User: Which surface of this anti-sigma factor antagonist does the 92-residue minibinder cover?

Target: MNAEPAAVSPLTVALRRPPGALVVRPEGELDHDSVGPLRDALEQAVASPPGRLVVDCGGLEFCDSTGLNLLLRAHAAADRAGVPLLLAAPGAVVARMLEITGANEVLVVRPSVDEALAAPPDGRDGAVAAPLGGASAADSGDEPGESDEPGEGAGKPDGSAGGP

Starting binder: SGERKIVHVREEVPEELLEQYRRLREKLGEKGSLEELSKKGKPMDIEIVPGEDGISVYIESEEDEDYMLRLAENFIDVLINVLLIKKERENR

Folding the sequences together gives this model.
Amino acid sequence: MNAEPAAVSPLTVALRRPPGALVVRPEGELDHDSVGPLRDALEQAVASPPGRLVVDCGGLEFCDSTGLNLLLRAHAAADRAGVPLLLAAPGAVVARMLEITGANEVLVVRPSVDEALAAPPDGRDGAVAAPLGGASAADSGDEPGESDEPGEGAGKPDGSAGGP
Amino acid sequence: SGERKIVHVREEVPEELLEQYRRLREKLGEKGSLEELSKKGKPMDIEIVPGEDGISVYIESEEDEDYMLRLAENFIDVLINVLLIKKERENR
């Protein structure tokens, strides 16, 4: 079975590259002894920036304020590099730490990776990201590909093929 | 490290940041002083409070004292960074 170094909990970091994004998923416990791999991954991501950077917190069993500090500094670095950084799927522990420090008002947090990959990169939760005074510019930013008129059989072209 | 301890870390901050934190703390209410689980199950009572010229973090727990101090110092650091970012965004 797993030899557990009880005093030191290794953290592993997995990377995935869906279209337009890099998803960085730490697994295990994120604390002062284990931040290195995640820090390295986030620094590397910012140095070769994806279209958006998502930190998938779904594998975190624990995160302390050292981990939050890393995420906040990674956000600042990503912001300077023009890369949106979003947190996805924080568990109760991470969410509470974000709330008690107010970091959830600074970091863009989404309840799931799917939502983080789909969200507006600025933390706008959809509707208000672009003040829609009836301007269709917001609509055109919304996959205008076609005036969308599925005027035909609602058949879908292959837009779905371009999606995954 | 087996008995309950309280650690306290304080950082002085400019009054504007302190006022920002007072507002954040007021919004958090009960959530701003929540029991958290430490590294796997030891409760930690974490309270971040404004003082007269700074912000204090108190952590009460049976956890290791060096770990608790490090957490408290890092909470202060995170909080100050959050407040600076929010101030900068509000001044835009």

Expert: It covers a largely helical face, including target Leu68, Leu72, Met97, Ile100 and Thr101, plus loops bearing His32, Phe62 and Asp64. The binder's second helix lies across it, flanked by its first helix and strands. All structures and interface outcomes here are computed, not measured.

User: The start is the running best. What do the binder substitutions Ile46Glu and Leu71Pro do?

Expert: Ile46 rests on target Ile100, while Leu71 meets target Asp64 and forms a backbone hydrogen bond to Ser65. The pair is predicted to be strongly deleterious. No reliable pose emerges; proline may break the helix, and glutamate may bury a charge.

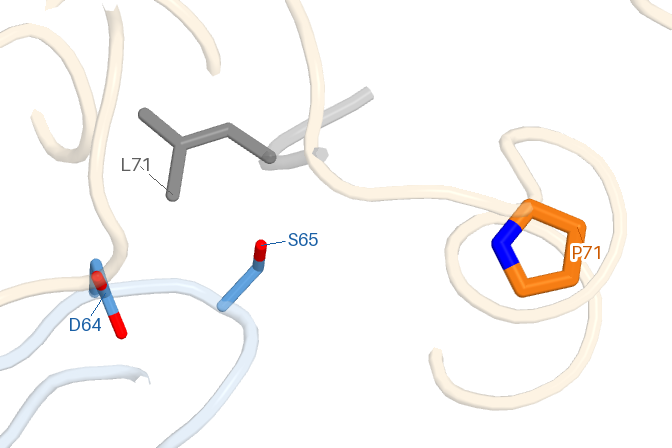
Leu71Pro beside target Asp64 and Ser65, with the old side chain gray, the new orange and target residues blue. Dashes in these pictures mark polar contacts in a single prediction; only those that persist from model to model count as bonds in the text.

User: What about Leu34Gln with Glu36Asp?

Expert: On the second strand, Leu34 grazes target Arg96 and Ile100, and Glu36 lies against Arg96 and Met97. The modelled interface deteriorates. Neither replacement keeps steady contact, perhaps because glutamine is too polar and aspartate too short.

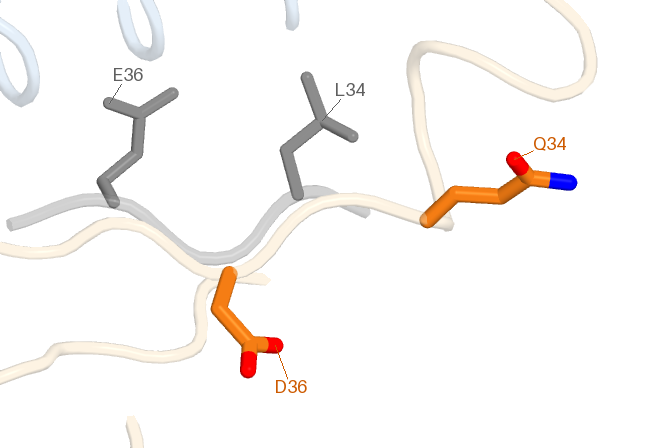
Glu36Asp and Leu34Gln, with no target residue near enough to draw.

User: And Lys40Tyr with Phe75Ser?

Expert: Loop residue Lys40 has no stable partner, whereas Phe75 sits against target Ser65, Met97 and Thr101. By the model, this design is much less likely to bind. Its placement is uncertain, plausibly because serine leaves a cavity where the ring was.

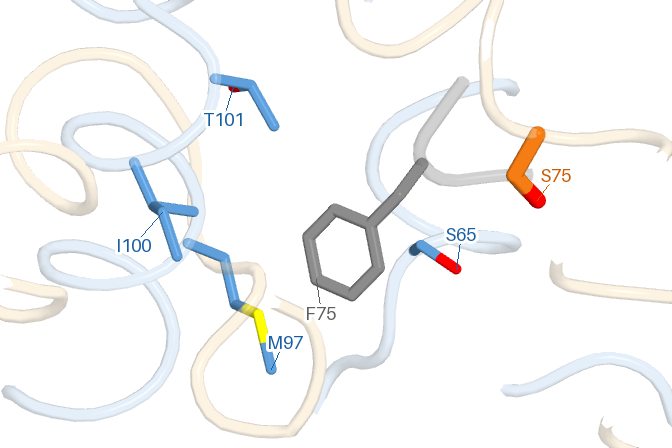
Phe75Ser with target Ser65, Met97, Ile100 and Thr101.

User: How do Leu24Phe and Lys40Gly fare?

Expert: Leu24, in the first helix, touches target Gly102; Lys40 lacks steady contact. The modelled interface deteriorates sharply. Phe24 adds target Ile100, but binder Phe75 loses target Met97. The ring may disturb neighboring packing, or glycine may loosen the loop.

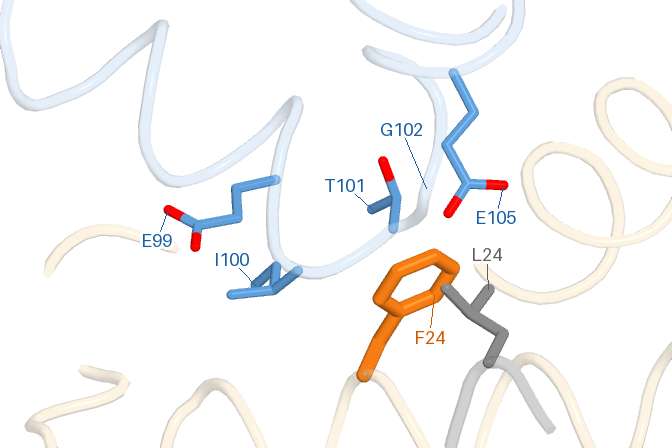
Leu24Phe near target Ile100, Thr101 and Gly102.

User: What happens with Leu28Glu and Ile48Val?

Expert: Both original residues contact target Ile100, and Leu28 also meets target Glu99. The pair is predicted to be neutral and is not kept. In a different pose, Val48 retains its contact, while Glu28 forms a salt bridge with target Arg96, possibly offset by repulsion from Glu99.

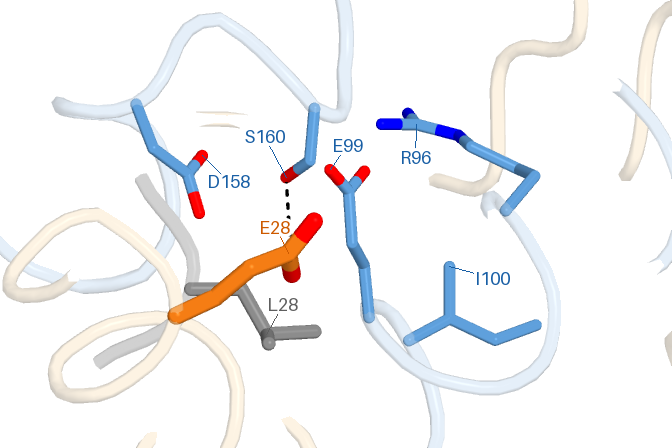
Leu28Glu near target Arg96, Glu99 and Ile100.

User: What of Asn81Tyr with Val82Thr?

Expert: In the second helix, Asn81 brushes target Asn69 and Leu72, and Val82 nestles among target Leu72, Gly102, Ala103 and Val106. This design is less likely to bind, by the model. The pose shifts and Tyr81 reaches Leu72, but Thr82 keeps only Ala103, suggesting that a hydroxyl suits this nonpolar patch poorly.

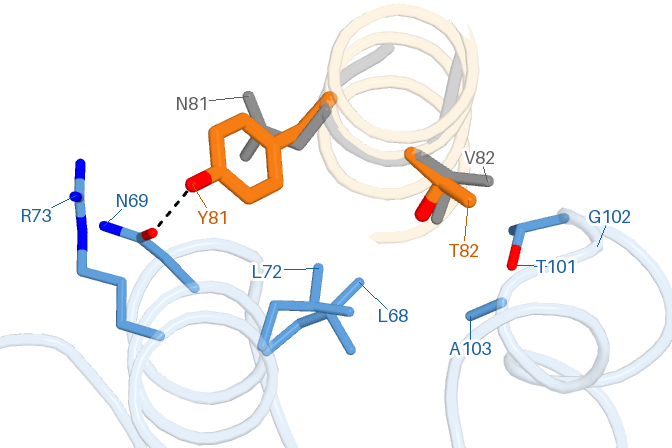
Val82Thr and Asn81Tyr near target Asn69, Leu72, Gly102 and Ala103.

User: And Asn74His with Val78Leu?

Expert: Asn74 hydrogen-bonds to target Thr66, and Val78 fits among target Leu68, Asn69, Leu72 and Thr101. The predicted effect is deleterious. In a shifted pose, His74 bonds to target Ser65 instead, and Leu78 retains only Leu68 and Thr101. Either new shape could seat the helix less well.

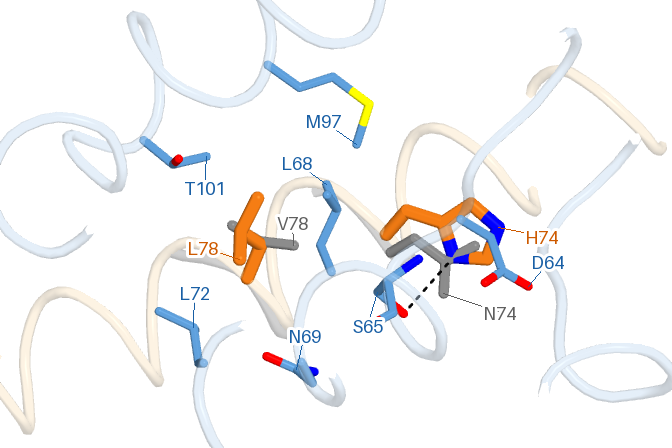
Val78Leu and Asn74His near target Asp64, Ser65, Leu68 and Thr101.

User: What do Arg70Leu and Val78Arg do?

Expert: Arg70 skims target His32, and Val78 occupies that site by target Leu68 and Leu72. Binding becomes far less likely, by the model. No dependable pose results, probably because the site cannot accommodate a long, charged side chain.

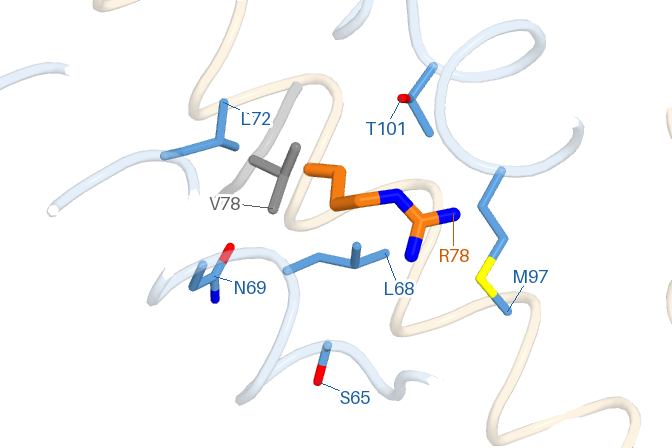
Val78Arg among target Leu68, Asn69, Leu72 and Thr101.

User: How about Met68Asp with Lys86Arg?

Expert: Met68 makes no lasting target contact; Lys86 forms a salt bridge with target Glu105. The modelled interface deteriorates. Arg86 preserves the bridge, and binder Arg89 gains a hydrogen bond to Glu105's backbone, so the contacts do not explain the decline.

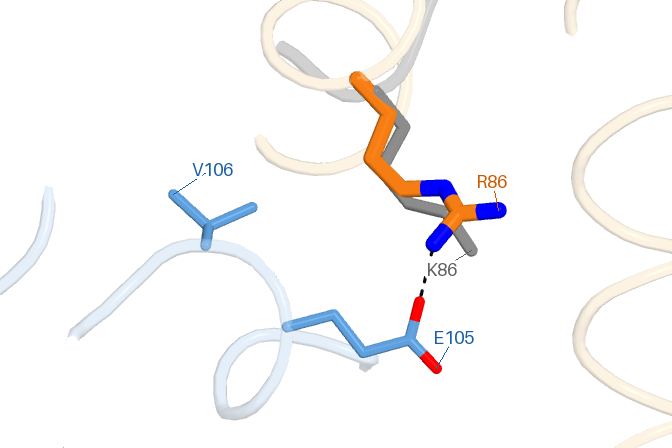
Lys86Arg beside target Glu105 and Val106.

User: And Leu28Ser with Leu34Val?

Expert: Leu28 leans on target Glu99 and Ile100, while Leu34 lightly touches target Arg96 and Ile100. These substitutions are predicted to be deleterious. The binder sits differently, with Ser28 just grazing Glu99 and Val34 disengaged. Smaller side chains may leave this edge underpacked.

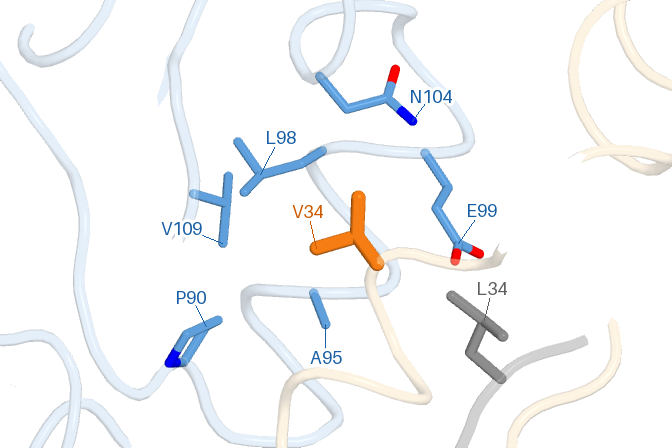
Leu34Val near target Ala95, Leu98, Glu99 and Asn104.

User: What comes of Lys31Phe with Asn81His?

Expert: Lys31 has no consistent partner, and Asn81 only brushes target Asn69 and Leu72. By the model, binding is less likely. Yet Phe31 gains target Ile100, and His81 lies against target Leu72 and Arg73, so the contacts leave this outcome unexplained.

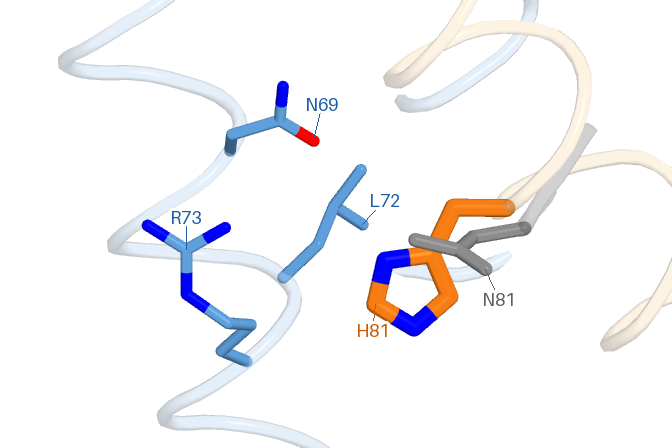
Asn81His with target Asn69, Leu72 and Arg73.

User: What about Leu37Ile with Phe75Arg?

Expert: Leu37 grazes target Phe62; Phe75 covers target Ser65, Met97 and Thr101. The modelled interface deteriorates greatly. Ile37 keeps its light contact, but Arg75 loses Met97 and scarcely reaches the others. Losing the aromatic packing is the likelier cause.

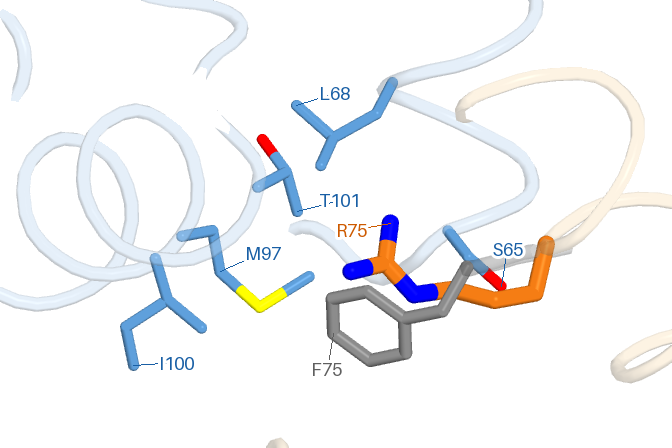
Phe75Arg near target Ser65, Met97 and Thr101.

User: And Leu28Lys with Arg70Leu?

Expert: Leu28 contacts target Glu99 and Ile100, and Arg70 skims target His32. The prediction is strongly deleterious. Leu70 has no steady partner, while Lys28 hydrogen-bonds to target Asn104 and pairs with Glu105. These polar links may not repay the lost packing.

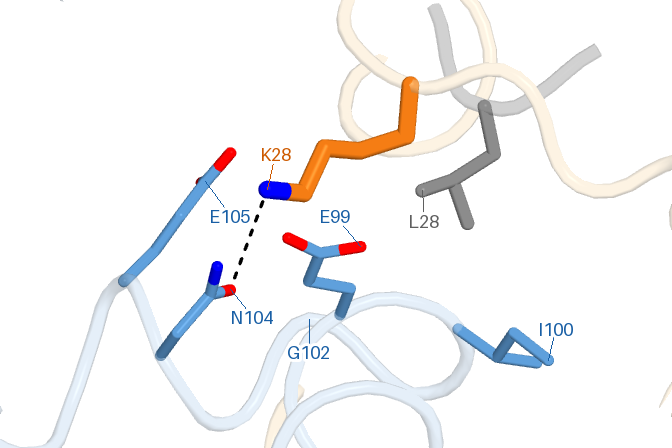
Leu28Lys near target Glu99, Ile100, Asn104 and Glu105.

User: How do Gly32Val and Leu79Asn fare?

Expert: Gly32 has no regular target contact, while Leu79 rests on target Thr101. The model makes this design much less likely to bind and gives no trustworthy pose. Valine might strain the strand, or asparagine might weaken the helix's nonpolar face.

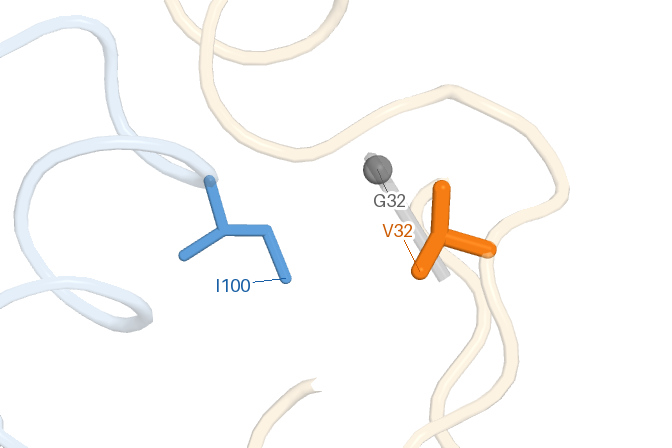
Gly32Val near target Ile100.

User: What of Lys31Val with Ser38Ile?

Expert: On the second strand, Lys31 lacks a stable partner and Ser38 just reaches target Phe62. The modelled interface deteriorates severely. Val31 makes a backbone hydrogen bond to target Arg96 and Ile38 loses touch, changes that hardly explain so large a drop.

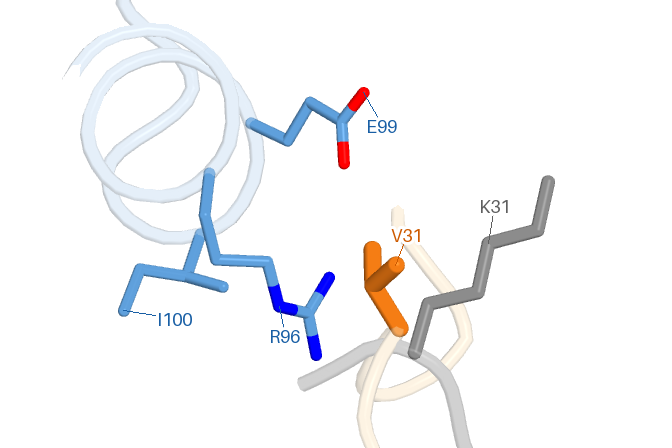
Lys31Val near target Arg96, Glu99 and Ile100.

User: And Ile46Arg with Arg89Met?

Expert: Ile46, on the third strand, meets target Ile100; Arg89 brushes target His75, Glu105 and Val106. The pair is predicted to be highly deleterious, so the start remains the running best. No convincing pose appears. As with glutamate, charge at position 46 may disrupt nonpolar packing.

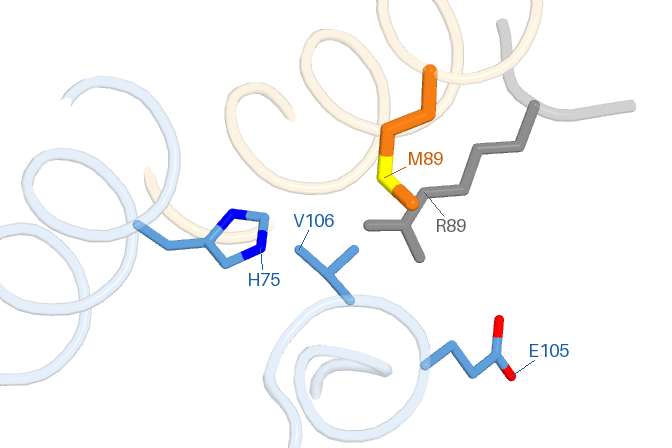
Arg89Met beside target His75, Glu105 and Val106.

User: What happens with Pro50Phe and Val78Ile?

Expert: Pro50, on the third strand, has no steady partner; Val78 touches target Leu68, Asn69, Leu72 and Thr101. The modelled interface improves greatly, and this design becomes the running best. In a shifted pose, Ile78 keeps those contacts and adds target Ser65, Phe50 grazes target Ile100, and binder Lys27 reaches target Glu105.

Isoleucine may fill the site better while keeping valine's branching near the backbone, which leucine lacks. However, Val78 also reaches Ser65 in several poorer designs, and neither substitution is tested alone.

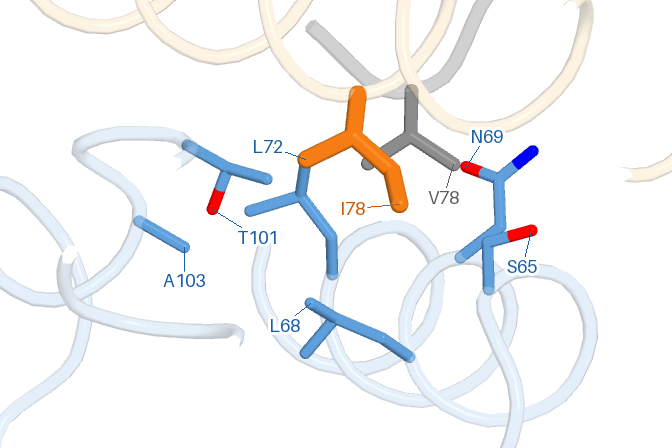
Val78Ile among target Ser65, Leu68, Asn69, Leu72 and Thr101.

User: On that background, what about Glu36Met with Arg70Leu?

Expert: Glu36 now lacks steady contact, and Arg70 still skims target His32. The pair is predicted to be beneficial and is kept. Met36 settles against target Phe62, Asp64 and Val93, although binder Leu37 loses Phe62 and Asp64. Leu70 rests on His32, and binder Asn74 gains a hydrogen bond to target Asn69.

Flexible, nonpolar methionine plausibly suits that patch. Arg70Leu also appears in two much poorer designs, so its own contribution is unclear.

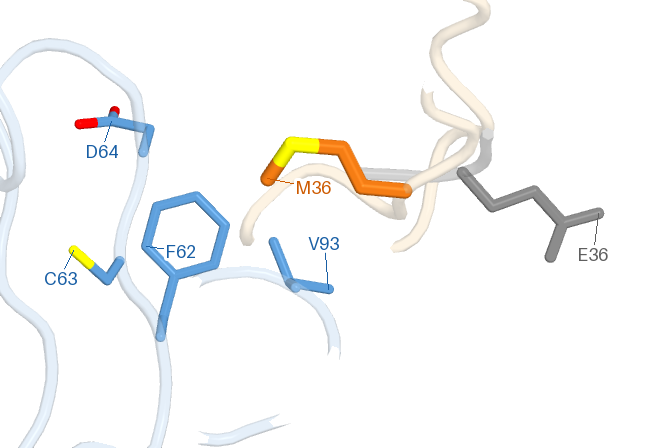
Glu36Met with target Phe62, Cys63, Asp64 and Val93.

User: Which design is best overall?

Expert: The one carrying Glu36Met, Arg70Leu, Pro50Phe and Val78Ile, which by the model is far more likely to bind than the start.

Its sequence: SGERKIVHVREEVPEELLEQYRRLREKLGEKGSLEMLSKKGKPMDIEIVFGEDGISVYIESEEDEDYMLLLAENFIDILINVLLIKKERENR

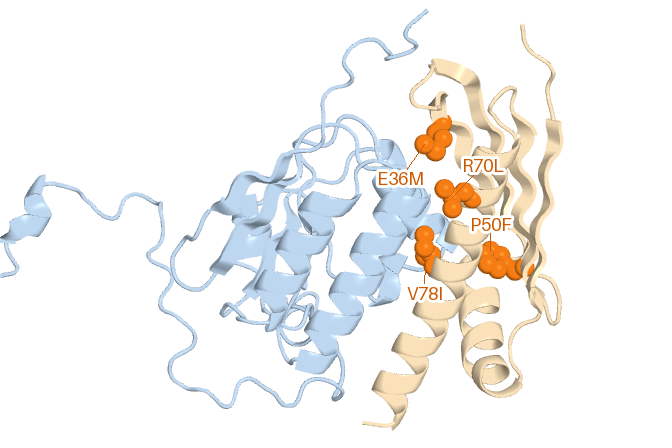
The final complex, with the target pale blue, the binder pale orange and side chains differing from the start as orange spheres.

User: What does this target want from a binder?

Expert: The predictions favor a nonpolar helical face: an aromatic ring at binder position 75 against target Met97 and Thr101, isoleucine at 78 by target Leu68 and Leu72, leucine at 79 and valine at 82. Alongside, they favor methionine at 36 near target Phe62 and nonpolar strand residues around target Ile100. Polar contacts border this core, with binder Asn74 bonding to target Thr66 and Asn69, and binder Lys39 and Lys86 pairing with target Asp31 and Glu105.

They disfavor charge at binder positions 46, 75 or 78, polar replacements at 75, 79 or 82, and proline within the helix. Because the substitutions come in pairs, each single-position preference remains an inference.